The binder covered a largely hydrophobic stretch of β-strands on a PAS domain-containing protein from an unclassified Gemmatimonadota bacterium, along with adjoining loops and acidic side chains at the edges.

Target sequence: MAAEIVASLADAVVVTGTDRRVLTANRAAAELFGRPLDDLPGTAIDDVVASSEREHVAERERRAFQGEEQHYETKVVRANGEERVVAVSTTPLVLEGELLGAVATLRDITPQPVRVGVRCDRDARRERPLHHLQPRRRDHLGVPPRGAGGPVVRADAPR

Starting sequence of the 64-residue helical binder: SEEERKRKRKIYNKFYNLYRAIREKAGLSEVNREALRQFFREKMKKRGFSDEDVDEMFREVEEQ

The predicted pose of the binder on its target:
């Protein structure tokens, strides 16, 4: 019960080499990506980044590899094709003037829909007073903001 | 030389601190911990550290 929320508070941690492949990762990262934990070392970063976000993430990583910490939001794609929205904090790993890679912490911030049709009767009714403002604003977002916003498709990804 | 030993000690301490920091932030599985060890071993050996030096560093961090 409560474990669903509390357990999800553990941040996913991914260490990436300069070849943009995972060097090591924790269990929360495996759960986030929907992949076996022990398969994560060696995984290419682009394989876990939503295709529309690959140029954006590559630019952020390029800046991290120049020594800048990065804080941004993006989308990852799970092995089954689901997309999750994550807040990313990236810290470069530099030692003796050599860039070794970067450490990324990812927090899943995907908006949670109302629980599918099984727990519907209690929680849905409790939201009315809180959403008297504008519950329909998600409808613009419900039209995939990716398609509407298109800024990600224009990201300057280094290649 | 004395200067070379001081430089090497400084580099060792940087590896130690970096390895510890990563281990503390990530609750890693044993497979992922071993991948991290292999990475640090490779980088340290390229800088003249023996396997004994590397193993001692792992022990010191892991036994804290």
């Amino acid at each position: 019960m409560a474990a669903e929320i509390v357990a999800s508070l553990a941040d996913a941690v991914v260490v990436t080499g300069t070849d943009r492949r995972v060097l090591t990762a924790n269990r929360a990262a495996a759960e986030l990506f929907g992949r076996p934990l022990d398969d994560l070392p060696g995984t290419a970063i682009d394989d876990v980044v939503a295709s529309s976000e690959r140029e954006h993430v590559a630019e952020r990583e390029r800046r991290a590899f120049q020594g800048e910490e990065q804080h941004y939001e993006t989308k990852v794609v799970r092995a089954n094709g689901e997309e999750r929205v994550v807040a990313v904090s990236t810290t470069p790993l530099v030692l003796e003037g050599e860039l070794l890679g970067a450490v990324a912490t990812l927090r899943d911030i995907t908006p949670q829909p109302v629980r599918v049709g099984v727990r519907c009767d209690r929680d849905a009714r409790r939201e009315r007073p809180l959403h008297h403002l504008q519950p329909r604003r998600r409808d613009h977002l419900g039209v995939p903001p990716r398609g509407a916003g298109g800024p990600v498709v224009r990201a300057d990804a280094p290649r | 030389s004395e200067e070379e030993r001081k430089r090497k000690r400084k580099i060792y301490n940087k590896f130690y601190n970096l390895y510890r920091a990563i281990r503390e932030k990530a609750g890693l599985s044993e497979v992922n911990r071993e991948a991290l060890r292999q990475f640090f071993r490779e980088k340290m050996k390229k800088r003249g550290f023996s396997d004994e030096d590397v193993d001692e560093m792992f022990r010191e961090v892991e036994e804290q």

All structures and binding outcomes were computational estimates, and none was measured. Substitutions were made in the binder, and each trial was compared with the parent sequence, the best design up to that point. Only improvements were carried forward.

## Trial 1

K14E and E42K were introduced together. K14, in helix 1, lay against target L95 and formed a salt bridge with target E96, while E42, in helix 2, had no stable contact. With these substitutions, predicted affinity increased, and both were kept. The pose shifted, and E14 retained the L95 contact without the salt bridge, while K42 made no lasting contact. These contacts did not explain the gain.

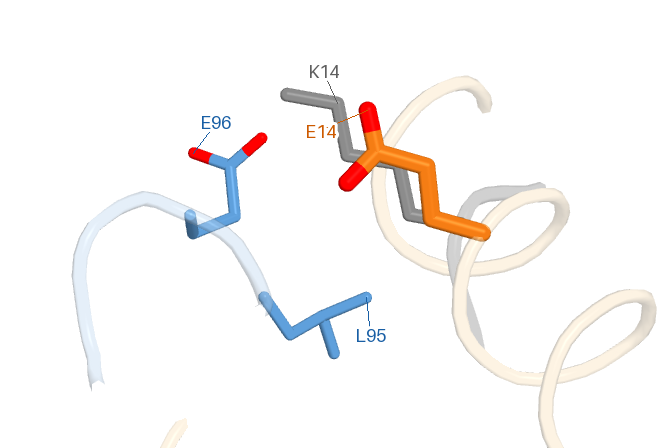
K14E near target L95 and E96, with the old side chain gray, the new one orange and target residues blue. Throughout, dashed lines are the polar contacts of just the one model drawn; some don't hold up in repeat predictions, and the text doesn't count them.

## Trial 2

I22W and V31N replaced a helix 1 residue that grazed target V15, T24 and L93 and a helix 2 residue resting on target D38. For this binder, modelled association was strongly disfavored relative to the parent sequence. No reliable pose emerged. Tryptophan may have been too bulky against the strands, although V31N could also have contributed.

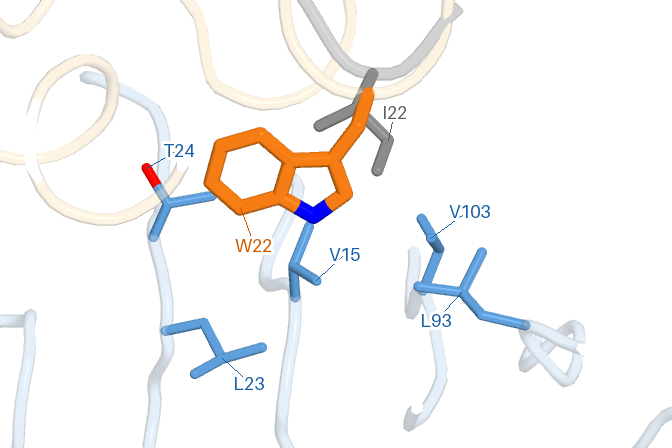
I22W with target V15, T24 and L93.

## Trial 3

F15W and A35D altered a helix 1 residue that brushed target L95 and a helix 2 residue packed against target P41. This form was predicted to perform far worse than the parent sequence. The complex could not be modelled with confidence. Either a larger ring or a carboxylate beside the nonpolar proline might have been responsible.

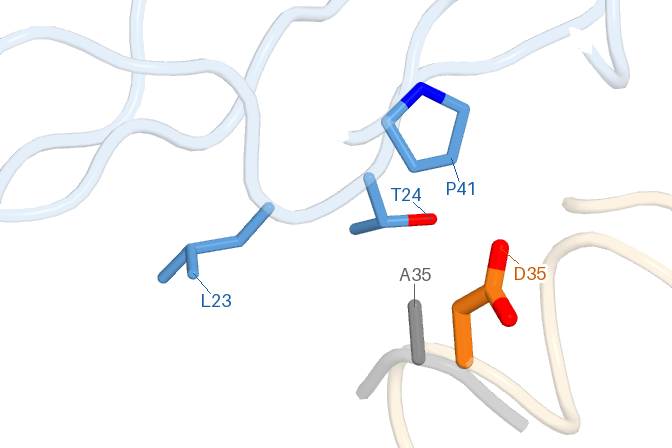
A35D with target L23, T24 and P41.

## Trial 4

K43H changed a helix 2 lysine that paired with target E98 and lay across target L100. With histidine there, computed affinity fell sharply. No dependable pose was found. Shorter and mostly uncharged, histidine probably matched neither the reach nor the charge of lysine.

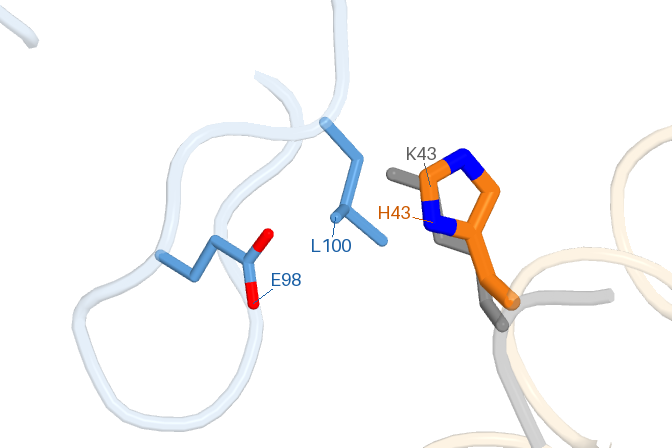
K43H with target E98 and L100.

## Trial 5

A35R placed a long, basic side chain where alanine had touched target P41. Predicted association was heavily disfavored compared with the parent sequence. The binder's placement became uncertain, suggesting that arginine was hard to accommodate in this sequence background.

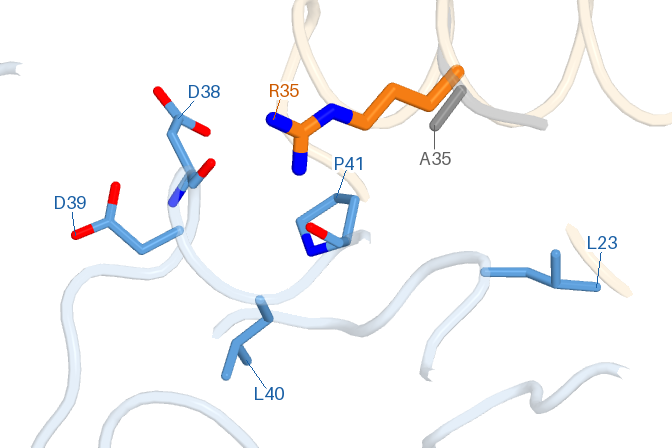
A35R with target L23, D38 and P41.

## Trial 6

F15D and K43V removed the aromatic ring that skimmed target L95 and the lysine that engaged target E98 and L100. The resulting form performed much worse than the parent sequence in the predictions. It had no trustworthy pose. Aspartate likely suited the leucine surface poorly, and valine could not form a salt bridge, but the two effects were not separated.

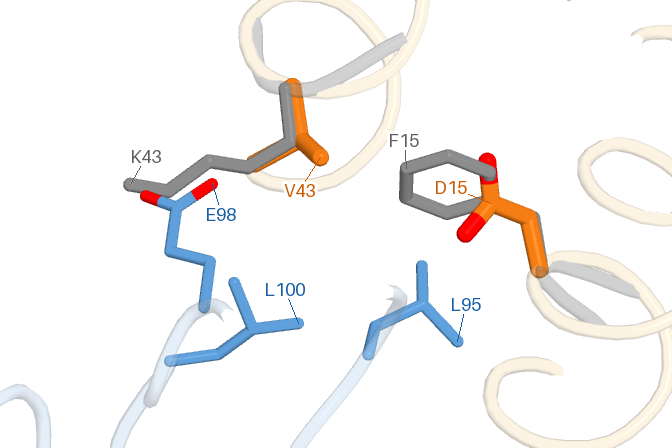
K43V and F15D with target L95, E98 and L100.

## Trial 7

N32F replaced a helix 2 asparagine that hydrogen-bonded to target T24 and to the backbone of target A25 and L37, and also touched target P41. With phenylalanine, expected affinity dropped steeply. No convincing pose remained. The ring offered no hydrogen-bonding groups and was probably too large for this polar pocket.

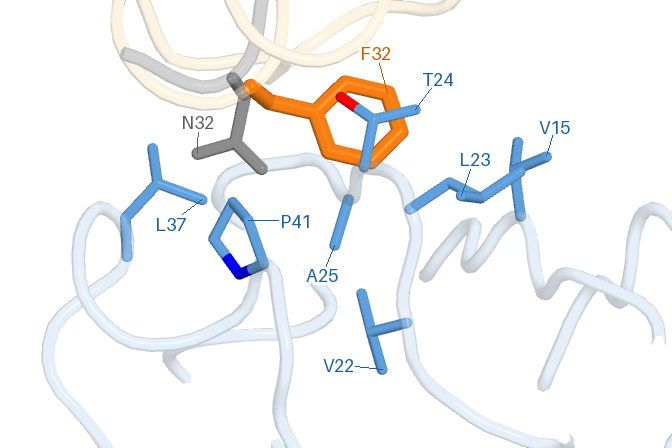
N32F with target T24, A25, L37 and P41.

## Trial 8

N32Q and A35F lengthened that same hydrogen-bonding residue and enlarged the alanine beside target P41. For this pair, computed association was far less favorable than for the parent sequence. The pose was again unresolved. Glutamine's extra methylene may have misplaced the amide, though crowding by F35 was also plausible.

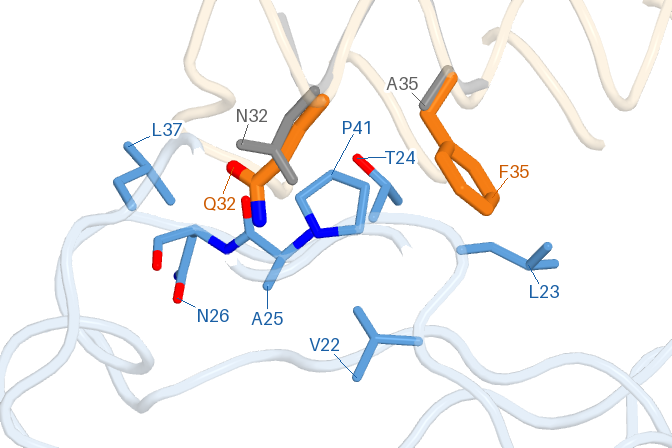
N32Q and A35F with target T24, A25 and P41.

## Trial 9

L28N altered a leucine in the loop between helices 1 and 2 that rested on target N26. This form was modelled to perform worse than the parent sequence. N28 had no stable contact, and the pose shifted. Binder N32 gained a hydrogen bond to target D38, but binder S29 and V31 lost their contacts with the target's L37–D38 patch. The leucine seemed to help seat the loop.

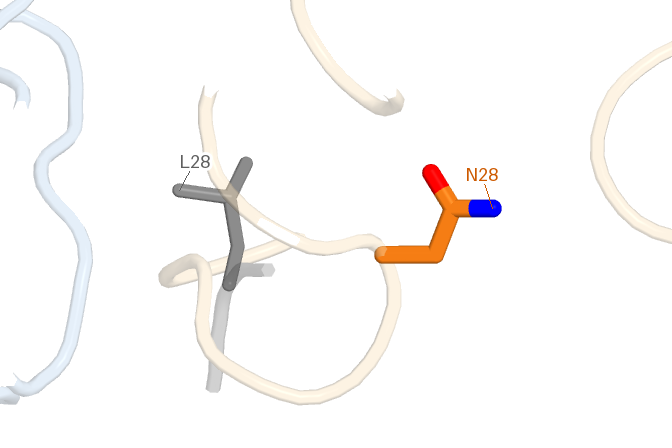
L28N, with no target residue near enough to be drawn.

## Trial 10

S29E changed a loop serine that touched target L37 and hydrogen-bonded to target D38. With glutamate, predicted affinity rose, and S29E entered the parent sequence. E29 lay against target R27, while binder N32 lost its hydrogen bond to the backbone of target L37. A longer, acidic side chain probably complemented the arginine.

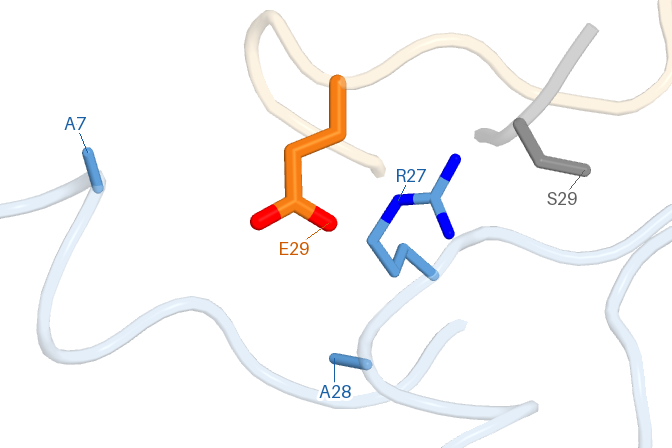
S29E with target A7, R27 and A28.

## Trial 11

L18Q and V31K replaced a helix 1 leucine on target L93 and a valine that by then sat against target A25 and N26. Modelled association was favored over the parent sequence, and both were retained. Q18 kept the L93 contact and added a hydrogen bond to the backbone of target V94, while K31 formed a salt bridge with target D38. In the shifted pose, binder I22 gained target V103, and binder K43 lost its salt bridge to target E98, among other changes. Either new polar interaction could have accounted for the gain.

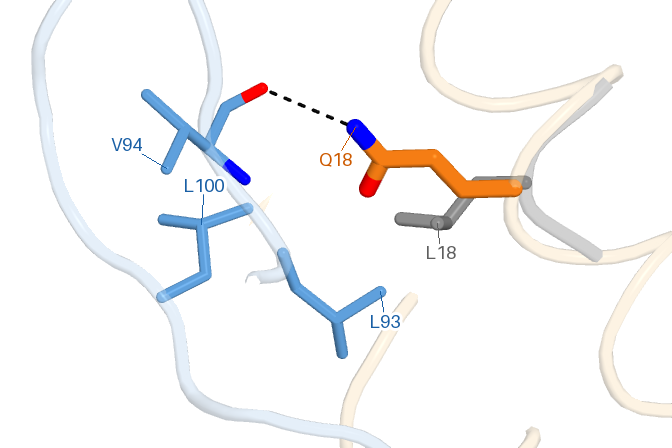
L18Q with target L93, V94 and L100.

## Trial 12

I11V shortened a helix 1 residue packed on target L95 and E96, and E60P altered a helix 3 residue with no stable contact. This form was expected to perform far worse than the parent sequence. The pose moved, V11 reached only E96, and binder K25 lost target V13. Reduced hydrophobic packing or disruption of helix 3 by proline could explain the decline.

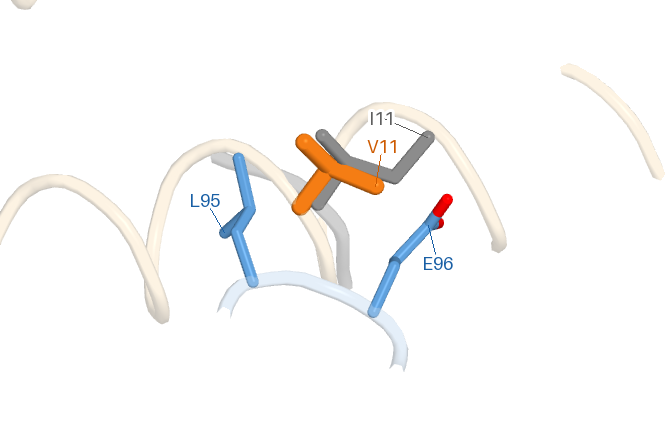
I11V with target L95 and E96.

## Trial 13

K8F and A26D both fell in helix 1. K8 had no lasting contact, whereas A26 nestled against target V13 and made a backbone hydrogen bond to target N26. With the pair, computed affinity decreased greatly. No credible pose was obtained. A charge at so close a contact was the likelier cause, although K8F was not tested alone.

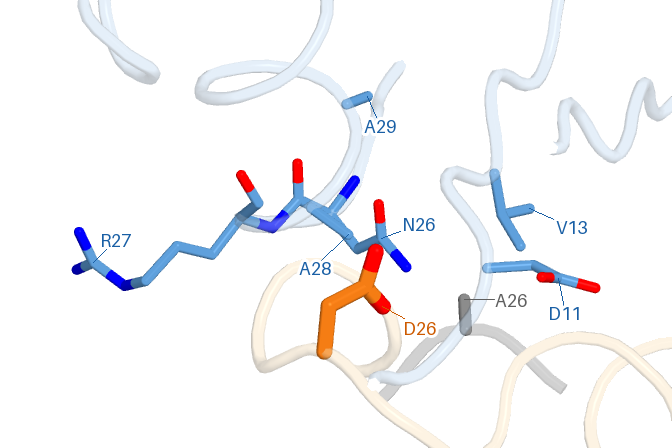
A26D with target D11, V13 and N26.

## Trial 14

I11M and R47I changed residues in helices 1 and 2 that both touched target L95. I11 also contacted target E96, and R47 formed a salt bridge with target E98. Predicted association was strongly disfavored relative to the parent sequence. The model gave no reliable placement. Isoleucine could not sustain the salt bridge, and flexible methionine may have packed less snugly.

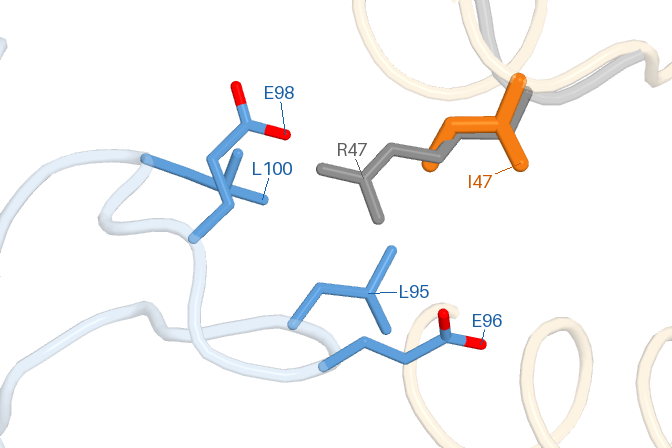
R47I with target L95, E96 and E98.

## Trial 15

R23V replaced a helix 1 arginine that had no stable target contact. This form performed better than the parent sequence in the calculations and succeeded it. The pose shifted, but V23 also stayed clear of the target, so direct contacts offered no explanation.

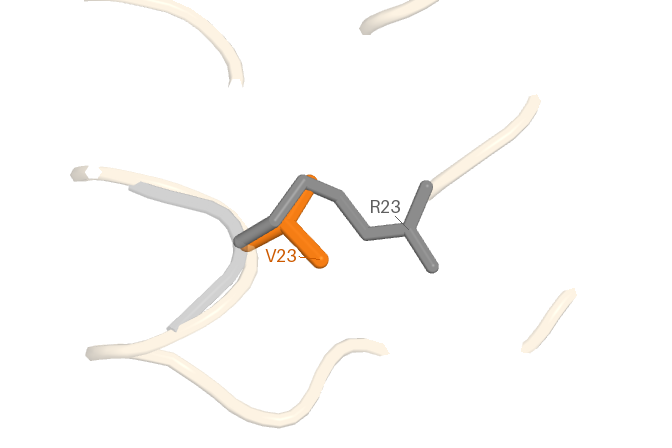
R23V, with no target residue near enough to be drawn.

## Trial 16

L28Q and K31R altered the loop leucine on target A25 and N26 and the lysine paired with target D38. With these substitutions, predicted affinity fell substantially. R31 preserved the salt bridge, but Q28 made no lasting contact. As the pose shifted, binder I22 lost target V103, and the backbone hydrogen bond of binder A26 moved from target N26 to T24. The resemblance to L28N pointed to loss of the leucine as the probable cause.

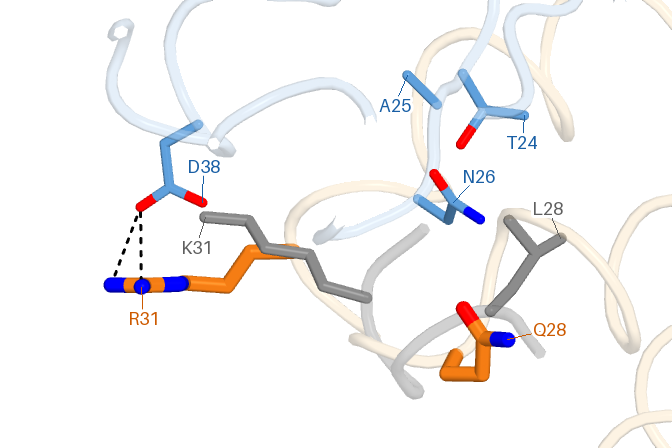
L28Q and K31R with target A25, N26 and D38.

## Trial 17

E29S restored serine in place of a glutamate that now formed a salt bridge with target R27 and touched target L37. Computed association was far less favorable than for the parent sequence. In a shifted pose, S29 kept the L37 contact and regained its hydrogen bond to target D38. That bond was apparently a poor exchange for the charge pair.

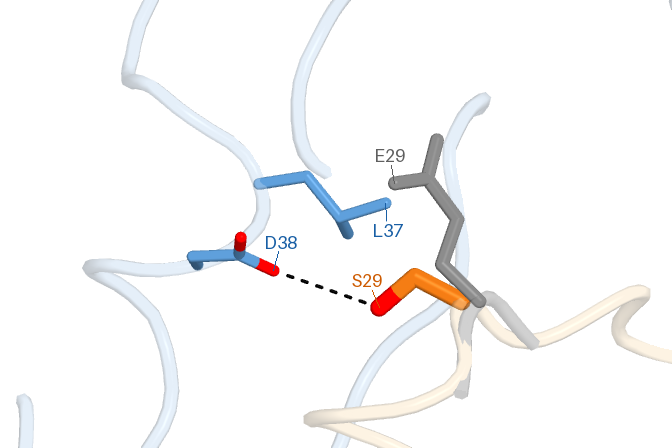
E29S with target L37 and D38.

## Trial 18

A35R and F40W both fell in helix 2, where A35 now only grazed target L23 and T24, and F40 had no stable contact. This form was predicted to perform better than the parent sequence, and both substitutions were kept. R35 packed against target P41 and W40 against target L95 and L100, while binder F15 lost its L95 contact. The larger indole plausibly reached leucines that phenylalanine could not. A35R had fared badly alone in an earlier parent sequence, so either F40W or the intervening substitutions may have made it tolerable.

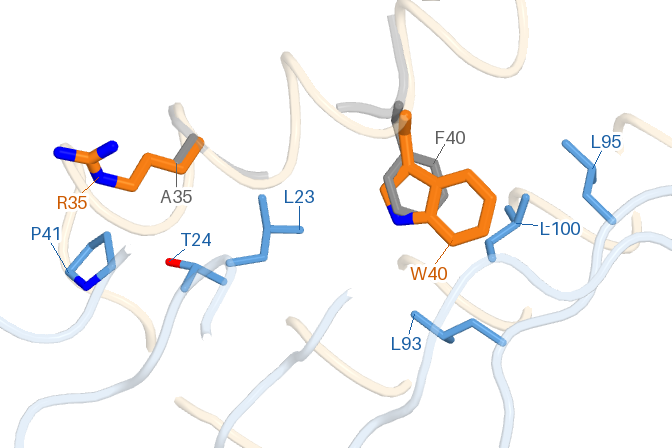
A35R and F40W with target P41, L95 and L100.

## Final design and target preferences

The best design carried K14E, L18Q, R23V, S29E, V31K, A35R, F40W and E42K. It had a confidently modelled interface and was predicted to bind far better than the starting design.

Final sequence: SEEERKRKRKIYNEFYNQYRAIVEKAGLEEKNRERLRQFWRKKMKKRGFSDEDVDEMFREVEEQ

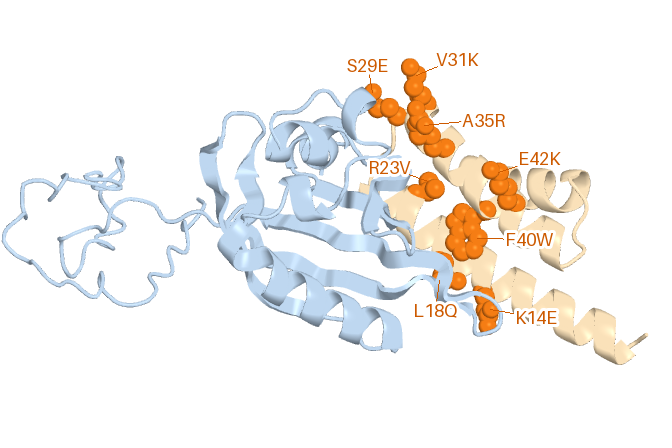
The final complex, with the target pale blue, the binder pale orange and side chains that differ from the start shown as orange spheres.

The predictions favored hydrophobic coverage of the target's strands: binder I11 and W40 on L95, F39 and W40 on L100, and I22 on V15, L93 and V103. They also favored a small residue at binder position 26 against target V13, and leucine at 28 against target A25 and N26.

The preferred polar residues had specific partners. Binder N32 hydrogen-bonded to target T24 and the backbone of A25, and binder Q18 to the backbone of target V94. Around the rim, an acid at binder position 29 met target R27, while basic residues at 31 and 47 met target D38 and the E96/E98 pair, respectively. Binder K43 ultimately lay on target L100 without a salt bridge.

The predictions most directly discouraged a polar amide at binder position 28, serine at 29, an aromatic ring at 32 and histidine at 43. Evidence against tryptophan at 22, aspartate at 26 and replacing I11, F15 or R47 came only from paired substitutions, and tolerance for arginine at 35 depended on the surrounding sequence.